The starting design is a nanobody (VHH) that sits against a putative bacteriocin transport accessory protein from Streptococcus, with CDR3 running along a target strand.

Target: MTRYEEAVSAFEPITVAQARERIASEAKFILFMGYPTCPFCQRFVPKLSVVAKEIDAKIAYINSQDWNQAEDIQAFRKRYGIATVPALFVAENGAAKVVCDSSLSLEDIEDFIS

Starting design: QVQLQESGGGLVQPGGSLRLSCAASGFTFNMAVTSWVRQAPGEGREWVSSIDDSDGETYYDDSVKGRFTIARDNVKNTLYLLMDSLKSDDTAVYYCTTMVIVGRRKIITEVWGQGTQVTVSS

Computed backbone of the complex, before any changes:
């Protein structure tokens, strides 16, 4: 099991349809988007996993290369301006924010999702 | 300051028409899609229509397809929703929304207007 696979195993895999539902219905929703062979995603996601465990945050996951959802993923990414992966998405208090930066420190990640 | 402001809502009879406007200030429509979303009393937010800022391609929920038209005026920096053949089910507060870059980090933040009420009643 790669470091990527180990990190995302703690996350909840969801569909884009479920992400849209969660954004609309939950007070706070955190989503990671990436794919296993992406070098930047491999750098980022272990850091996200460490922070998520530390603060007991629940992270949803979408594999950005999931062929079965390709059109939905493209539409979701366009809707929220998700130009690159790894992407960290938070919807809270009726509004979303996104950062696409694999170089975030653990402190930056914690600040973003808290 | 980055802001969206909707206008043009009102009371109309079934079969009637309205034009909603969404004026942007503090930014220009240029990043992603810009969307109309509605919320009826006691319901969740429902996506209505979008326009892709880069190529002008338009998208519609099936419930409004053929009746509503989204359009953008880049000179006025304003998004429109032209609503024809209105039904009671279209009664809602209508919001426009988009994503903008705010601050110096590449953080992309969702902006919403305050909404405009559309009421379709006999």
């Amino acid at each position: 099991m790669t470091r990527y696979e180990e990190a995302v195993s703690a996350f909840e895999p969801i569909t884009v349809a479920q992400a849209r539902e969660r954004i609309a219905s939950e007070a706070k929703f955190i989503l990671f988007m990436g794919y296993p062979t992406c070098p930047f995603c491999q750098r980022f996601v272990p850091k996200l996993s460490v922070v998520a465990k530390e603060i007991d945050a629940k992270i949803a996951y979408i594999n950005s290369q999931d062929w079965n959802q390709a059109e939905d993923i493209q539409a979701f990414r366009k809707r929220y301006g998700i130009a690159t992966v790894p992407a960290l998405f938070v919807a809270e208090n009726g509004a979303a924010k996104v950062v696409c930066d694999s170089s975030l420190s653990l402190e930056d990640i914690e600040d973003f999702i808290s | 300051q980055v802001q969206l402001q909707e206008s043009g809502g009102g009371l109309v009879q079934p079969g009637g028409s309205l034009r909603l406007s969404c004026a942007a200030s503090g930014f220009t429509f240029n990043m992603a899609v810009t969307s109309w979303v509605r919320q009826a009393p006691g319901e969740g937010r429902e996506w209505v229509s979008s326009i892709d800022d880069s190529d002008g391609e338009t998208y519609y929920d099936d419930s409004v397809k053929g009746r509503f038209t989204i359009a953008r005026d880049n000179v006025k920096n304003t998004l429109y929703l032209l609503m024809d053949s209105l039904k009671s089910d279209d009664t809602a507060v209508y919001y426009c929304t988009t994503m903008v870059i705010v601050g110096r980090r590449k953080i992309i933040t969702e902006v919403w207007g305050q909404g405009t009420q559309v009421t379709v009643s006999s």

Numbering is sequential along each chain, and residues are the binder's unless marked as the target's. In CDR3, I108 and E110 pair through their backbones with target V98 and A96. E110 and R105 form salt bridges with target R79 and D101, respectively, while M99 rests on target Y80 and I107 on target V99 and F112. V33 and D52 meet the helix bearing target K78, and framework R45 and W112 hydrogen-bond to the backbone of target G94.

All structures and effects on binding here are computed judgments, not measurements.

## Variant 1

What does D52M+I108R do to the starting design?

Prediction: The modelled interaction gets stronger, making this the running best. In CDR2, M52 trades a salt bridge with target K78 for packing against it. R108 keeps the backbone pairing and adds packing on target G81 and V98. Long side chains may cover these surfaces better, though neither substitution is tested alone. V33 loses its packing on target R79, and R105 its bridge to target D101.

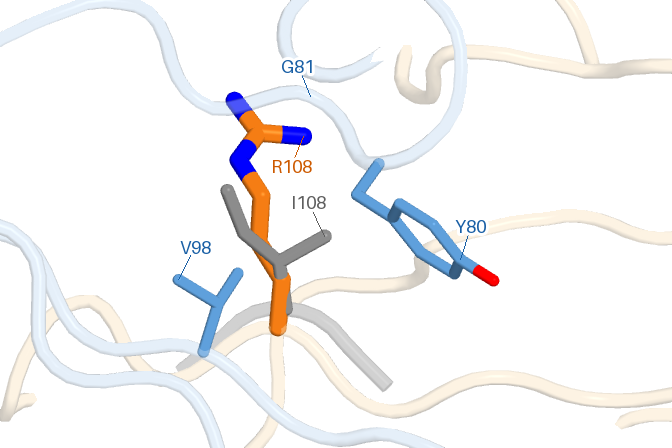
I108R beside target Y80, G81 and V98, with the old side chain gray, the new one orange and the target blue. These views use one predicted model apiece and draw its polar contacts as dashes; some don't hold up in repeat predictions, and the text doesn't count them.

## Variant 2

How does Y59D+E110F compare with the running best?

Prediction: It comes out far behind, with no reliable pose. Y59 in CDR2 had hydrogen-bonded to and packed against target K78. Losing that ring, or the charge that pairs E110 with target R79, could be responsible.

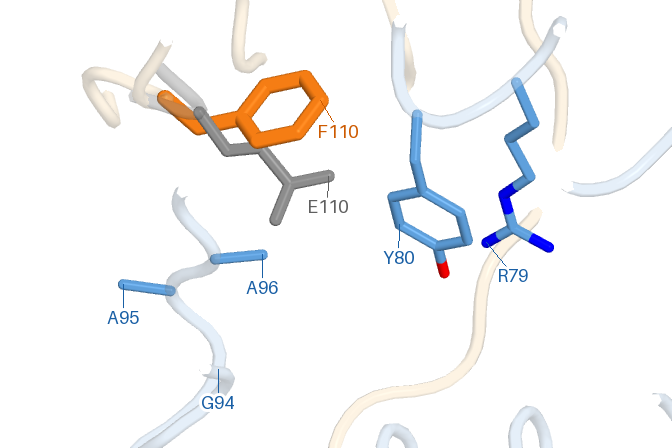
E110F near target R79, Y80 and A96.

## Variant 3

What follows from M99E+R105K in CDR3?

Prediction: Predicted binding is much weaker, and the binder's placement is uncertain. In the running best, M99 lies against target Y80 and R105 pairs with target D108. Lysine preserves the positive charge, so the likelier cause is an acid replacing methionine beside an aromatic ring.

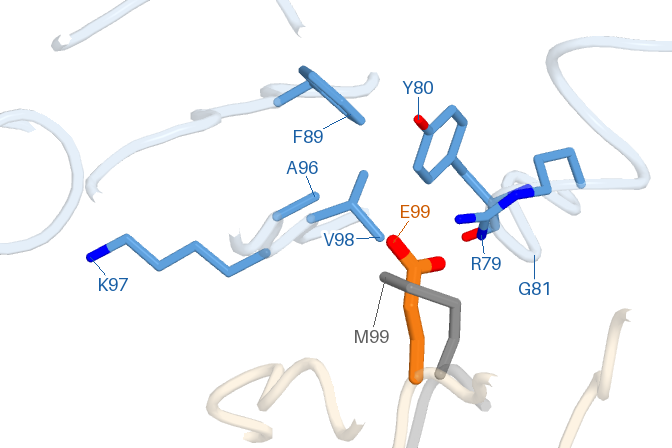
M99E overlaid on the earlier pose, near target Y80, F89 and V98.

## Variant 4

Does F29S in CDR1 matter?

Prediction: It is expected to enhance affinity and is carried forward. Neither residue steadily touches the target. R108 gains a hydrogen bond to the backbone of target G81, suggesting an indirect effect that the contacts do not fully explain.

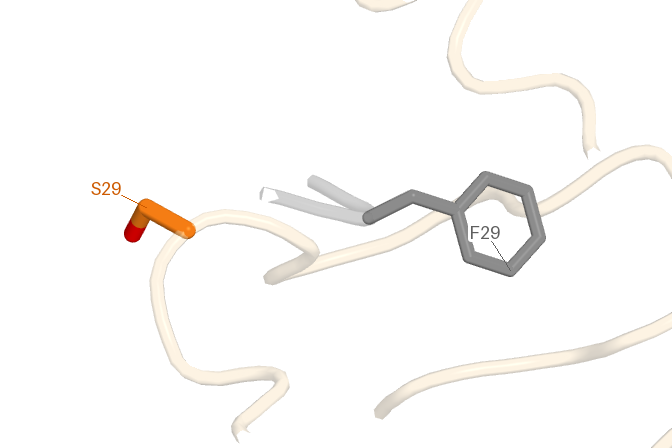
F29S with the old binder overlaid on the new pose and no target residue nearby.

## Variant 5

What is the effect of M52L?

Prediction: It is predicted to be tolerated, with about the same result, and M52 stays. Methionine packs against target K78, whereas the branched leucine only grazes it, so close packing here appears dispensable.

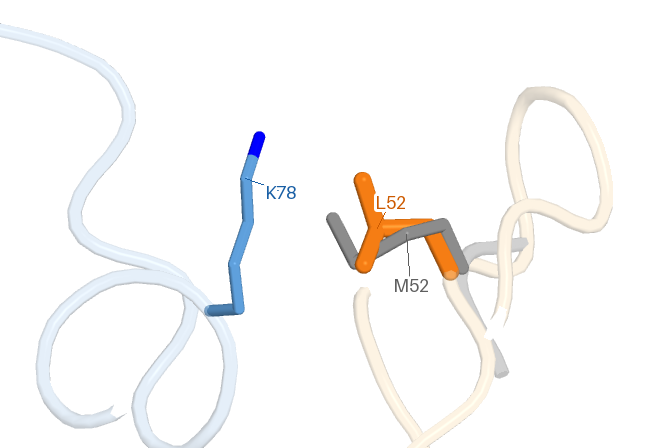
M52L beside target K78.

## Variant 6

How does V33Q+R108F fare?

Prediction: The modelled interaction gets much weaker. Q33 in CDR1 turns a glancing contact into packing on target R79 and a hydrogen bond to its backbone. F108 holds on to target V98 but loses arginine's hydrogen bond and packing with target G81. The rigid ring or the longer, polar glutamine may fit poorly.

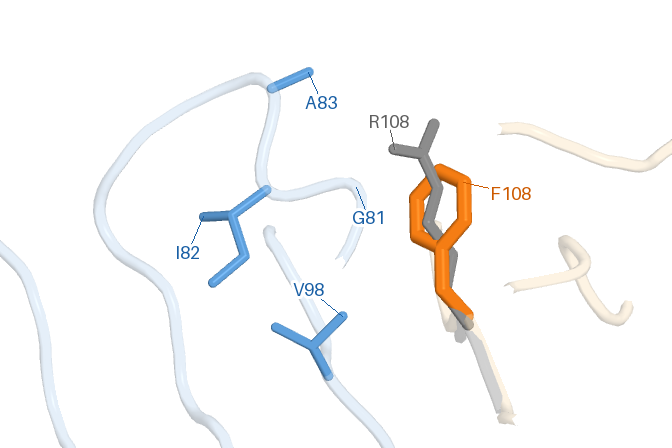
R108F near target G81, I82 and V98.

## Variant 7

What happens with T97V+E110W in CDR3?

Prediction: The pair is predicted to be severely damaging, and no dependable pose emerges. T97 had only brushed target R79, whereas E110 had formed a salt bridge with it. Replacing that acid with a bulky, neutral ring is the more plausible cause.

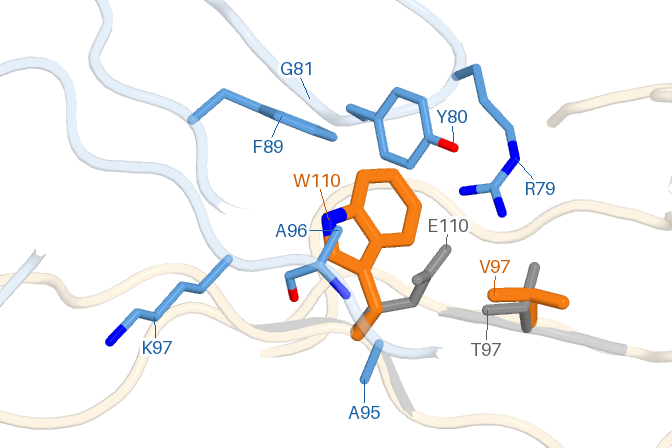
T97V+E110W overlaid on the earlier pose, near target R79, Y80 and A96.

## Variant 8

Where does R108L+T109V rank?

Prediction: It comes out ahead and becomes the running best. L108 retains backbone pairing and packing with target V98 but gives up the contacts with target G81. V109, like threonine, only skims target A96 and K97. Aliphatic side chains may suit this largely nonpolar strand, though no new contact explains the gain.

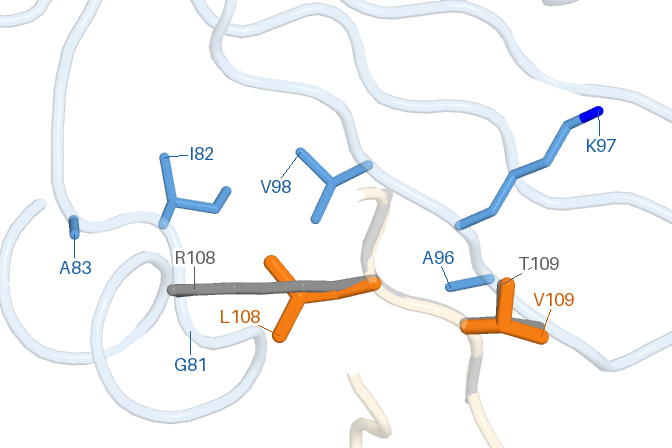
R108L+T109V near target G81, A96, K97 and V98.

## Variant 9

What does V33I+I107M change?

Prediction: Predicted binding is weaker. I33 now packs against target K78, and L108 against target G81, but M107 loses target V99 while keeping target F112. Branched isoleucine may fit this strand better than flexible methionine, although either substitution could contribute.

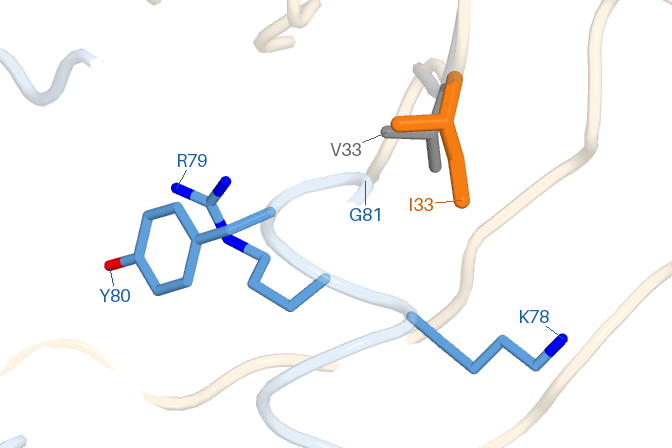
V33I beside target K78, R79, Y80 and G81.

## Variant 10

How does the interface respond to V33Q+E110W?

Prediction: The pair is expected to reduce affinity sharply, and the binder cannot be placed with confidence. V33 had touched the target only lightly, so suspicion falls on the loss of E110's bridge to target R79. Q33, however, also appears in the variant 6 setback.

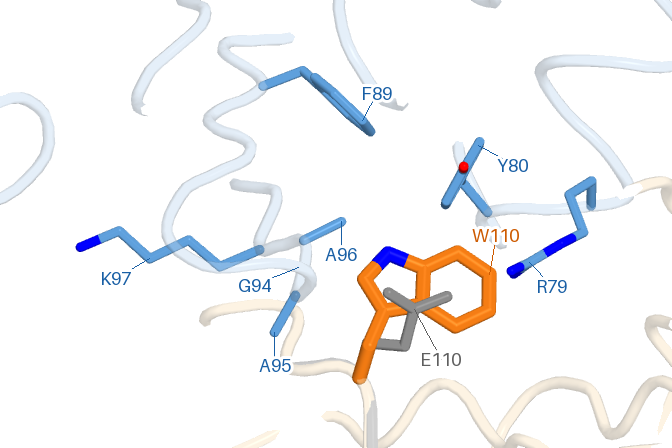
E110W overlaid on the earlier pose, near target R79, F89 and A96.

## Variant 11

What comes of S50W+L108W?

Prediction: It falls far behind, without a trustworthy pose. S50 in CDR2 had just reached target R79, and L108 had lain against target V98. Either site may lack room for tryptophan.

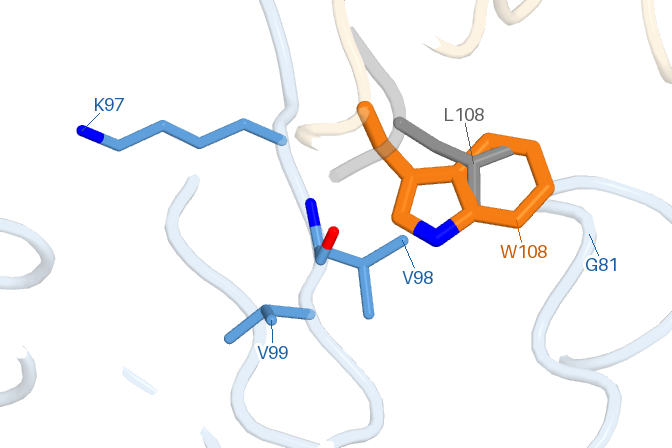
L108W overlaid on the earlier pose, near target G81, K97 and V98.

## Variant 12

How does V33I+E110D compare?

Prediction: Predicted binding is far weaker. D110 keeps the hydrogen bonds to target A96 but loses the salt bridge with target R79, probably because aspartate is one carbon shorter. Added packing, including I33 on target K78 and R105 on target L104, does not compensate. V33I also occurs in the milder decline of variant 9, which suggests that reach at 110 matters.

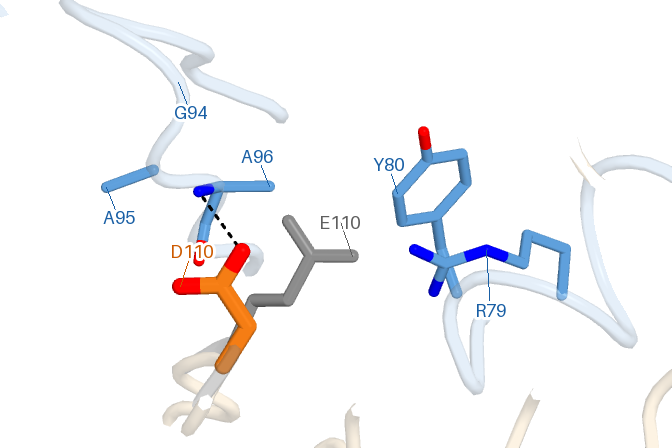
E110D near target R79, A95 and A96.

## Variant 13

What is the result of T34M+D53V?

Prediction: The pair is predicted to be advantageous and joins the running best. These CDR1 and CDR2 positions make no lasting target contact before or after. Y59 gains packing on target Q74, while I107 loses target F112. The more hydrophobic residues may reshape the loops, but the contacts leave the cause open.

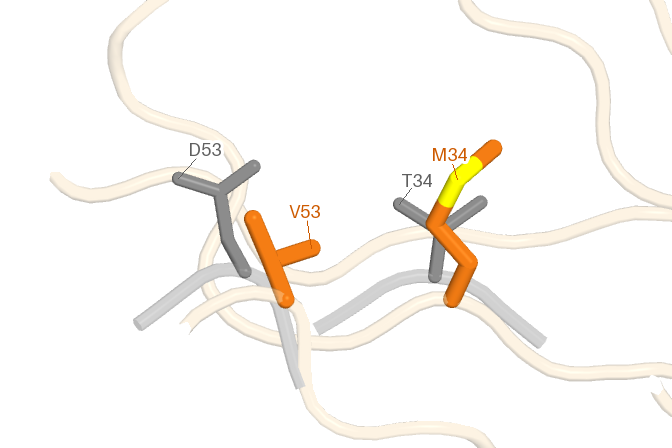
T34M+D53V, with no target residue close enough to draw.

## Variant 14

What does S50R+E110R do?

Prediction: The modelled interaction gets far weaker, leaving no credible pose. Both positions had bordered target R79, S50 loosely and E110 through its salt bridge. Arginines there would probably repel that positive charge.

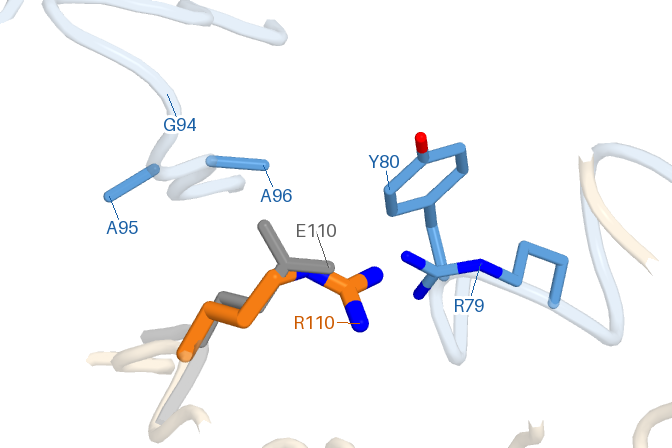
E110R overlaid on the earlier pose, near target R79, Y80 and A96.

## Variant 15

How does M99T+K106P perform?

Prediction: It is expected to reduce affinity greatly. The short T99 scarcely reaches target Y80, where methionine had packed. Proline has no amide hydrogen and constrains the chain, and the backbone hydrogen bond between K106 and target C100 disappears. Either loss could outweigh the new packing of I107 on target F112 and E110 on target Y80.

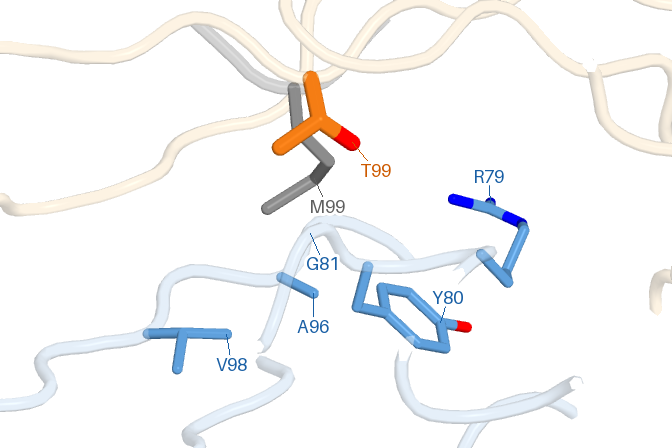
M99T near target R79, Y80 and V98.

## Variant 16

Where does S35D+I107Y stand?

Prediction: It comes out far behind, despite added contacts. In CDR1, D35 forms a salt bridge with target R79, which serine had only grazed. Y107 keeps target V99 and adds target F112. The contacts do not explain the drop, though burying an acid or fitting a larger ring may be costly.

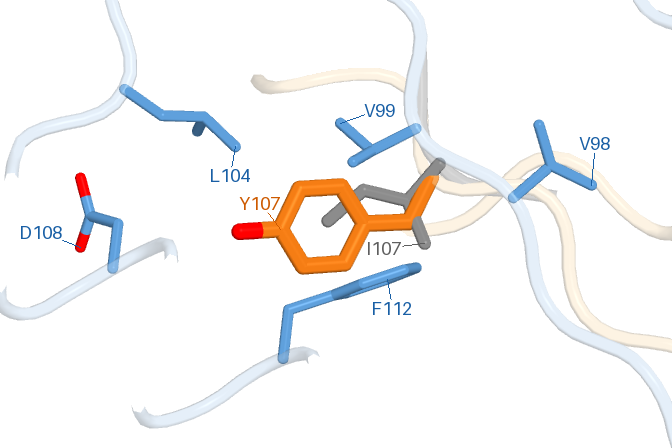
I107Y near target V99, L104 and F112.

## The overall best

Variant 13 is the overall best, with a confidently modelled interface and predicted binding far stronger than the starting design's. It carries F29S+T34M+D52M+D53V+I108L+T109V.

Final design: QVQLQESGGGLVQPGGSLRLSCAASGFTSNMAVMSWVRQAPGEGREWVSSIMVSDGETYYDDSVKGRFTIARDNVKNTLYLLMDSLKSDDTAVYYCTTMVIVGRRKILVEVWGQGTQVTVSS

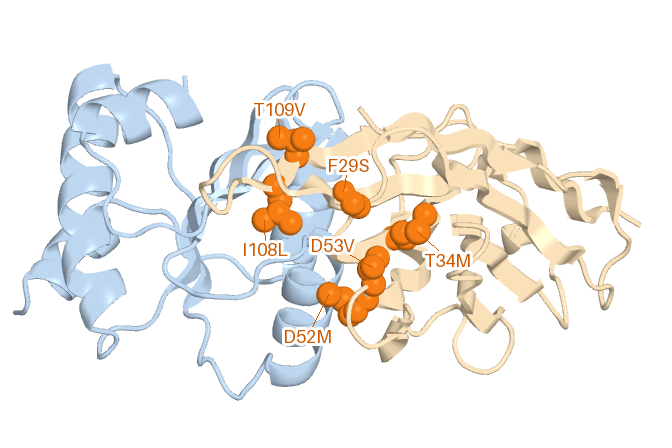
The final complex, with the target pale blue, the binder pale orange and side chains that differ from the start as orange spheres.

## What this target wants

The predictions favor a CDR3 whose backbone at 106, 108 and 110 pairs with target C100, V98 and A96. They favor glutamate at 110 to reach target R79, methionine at 99 against target Y80, and aliphatic I107 and L108 on target V99 and V98. Around this core, R105 meets target D101 and D108, W112 bonds to target G94, and W47, Y59 and a nonpolar residue at 52 face the target helix.

Variants that replace E110, shorten M99, put proline at 106 or add aromatic rings at 107 or 108 all fall far behind in the predictions, though each carries a second substitution. Extra contacts do not guarantee a computed gain, and positions away from the interface, such as 29, can supply one.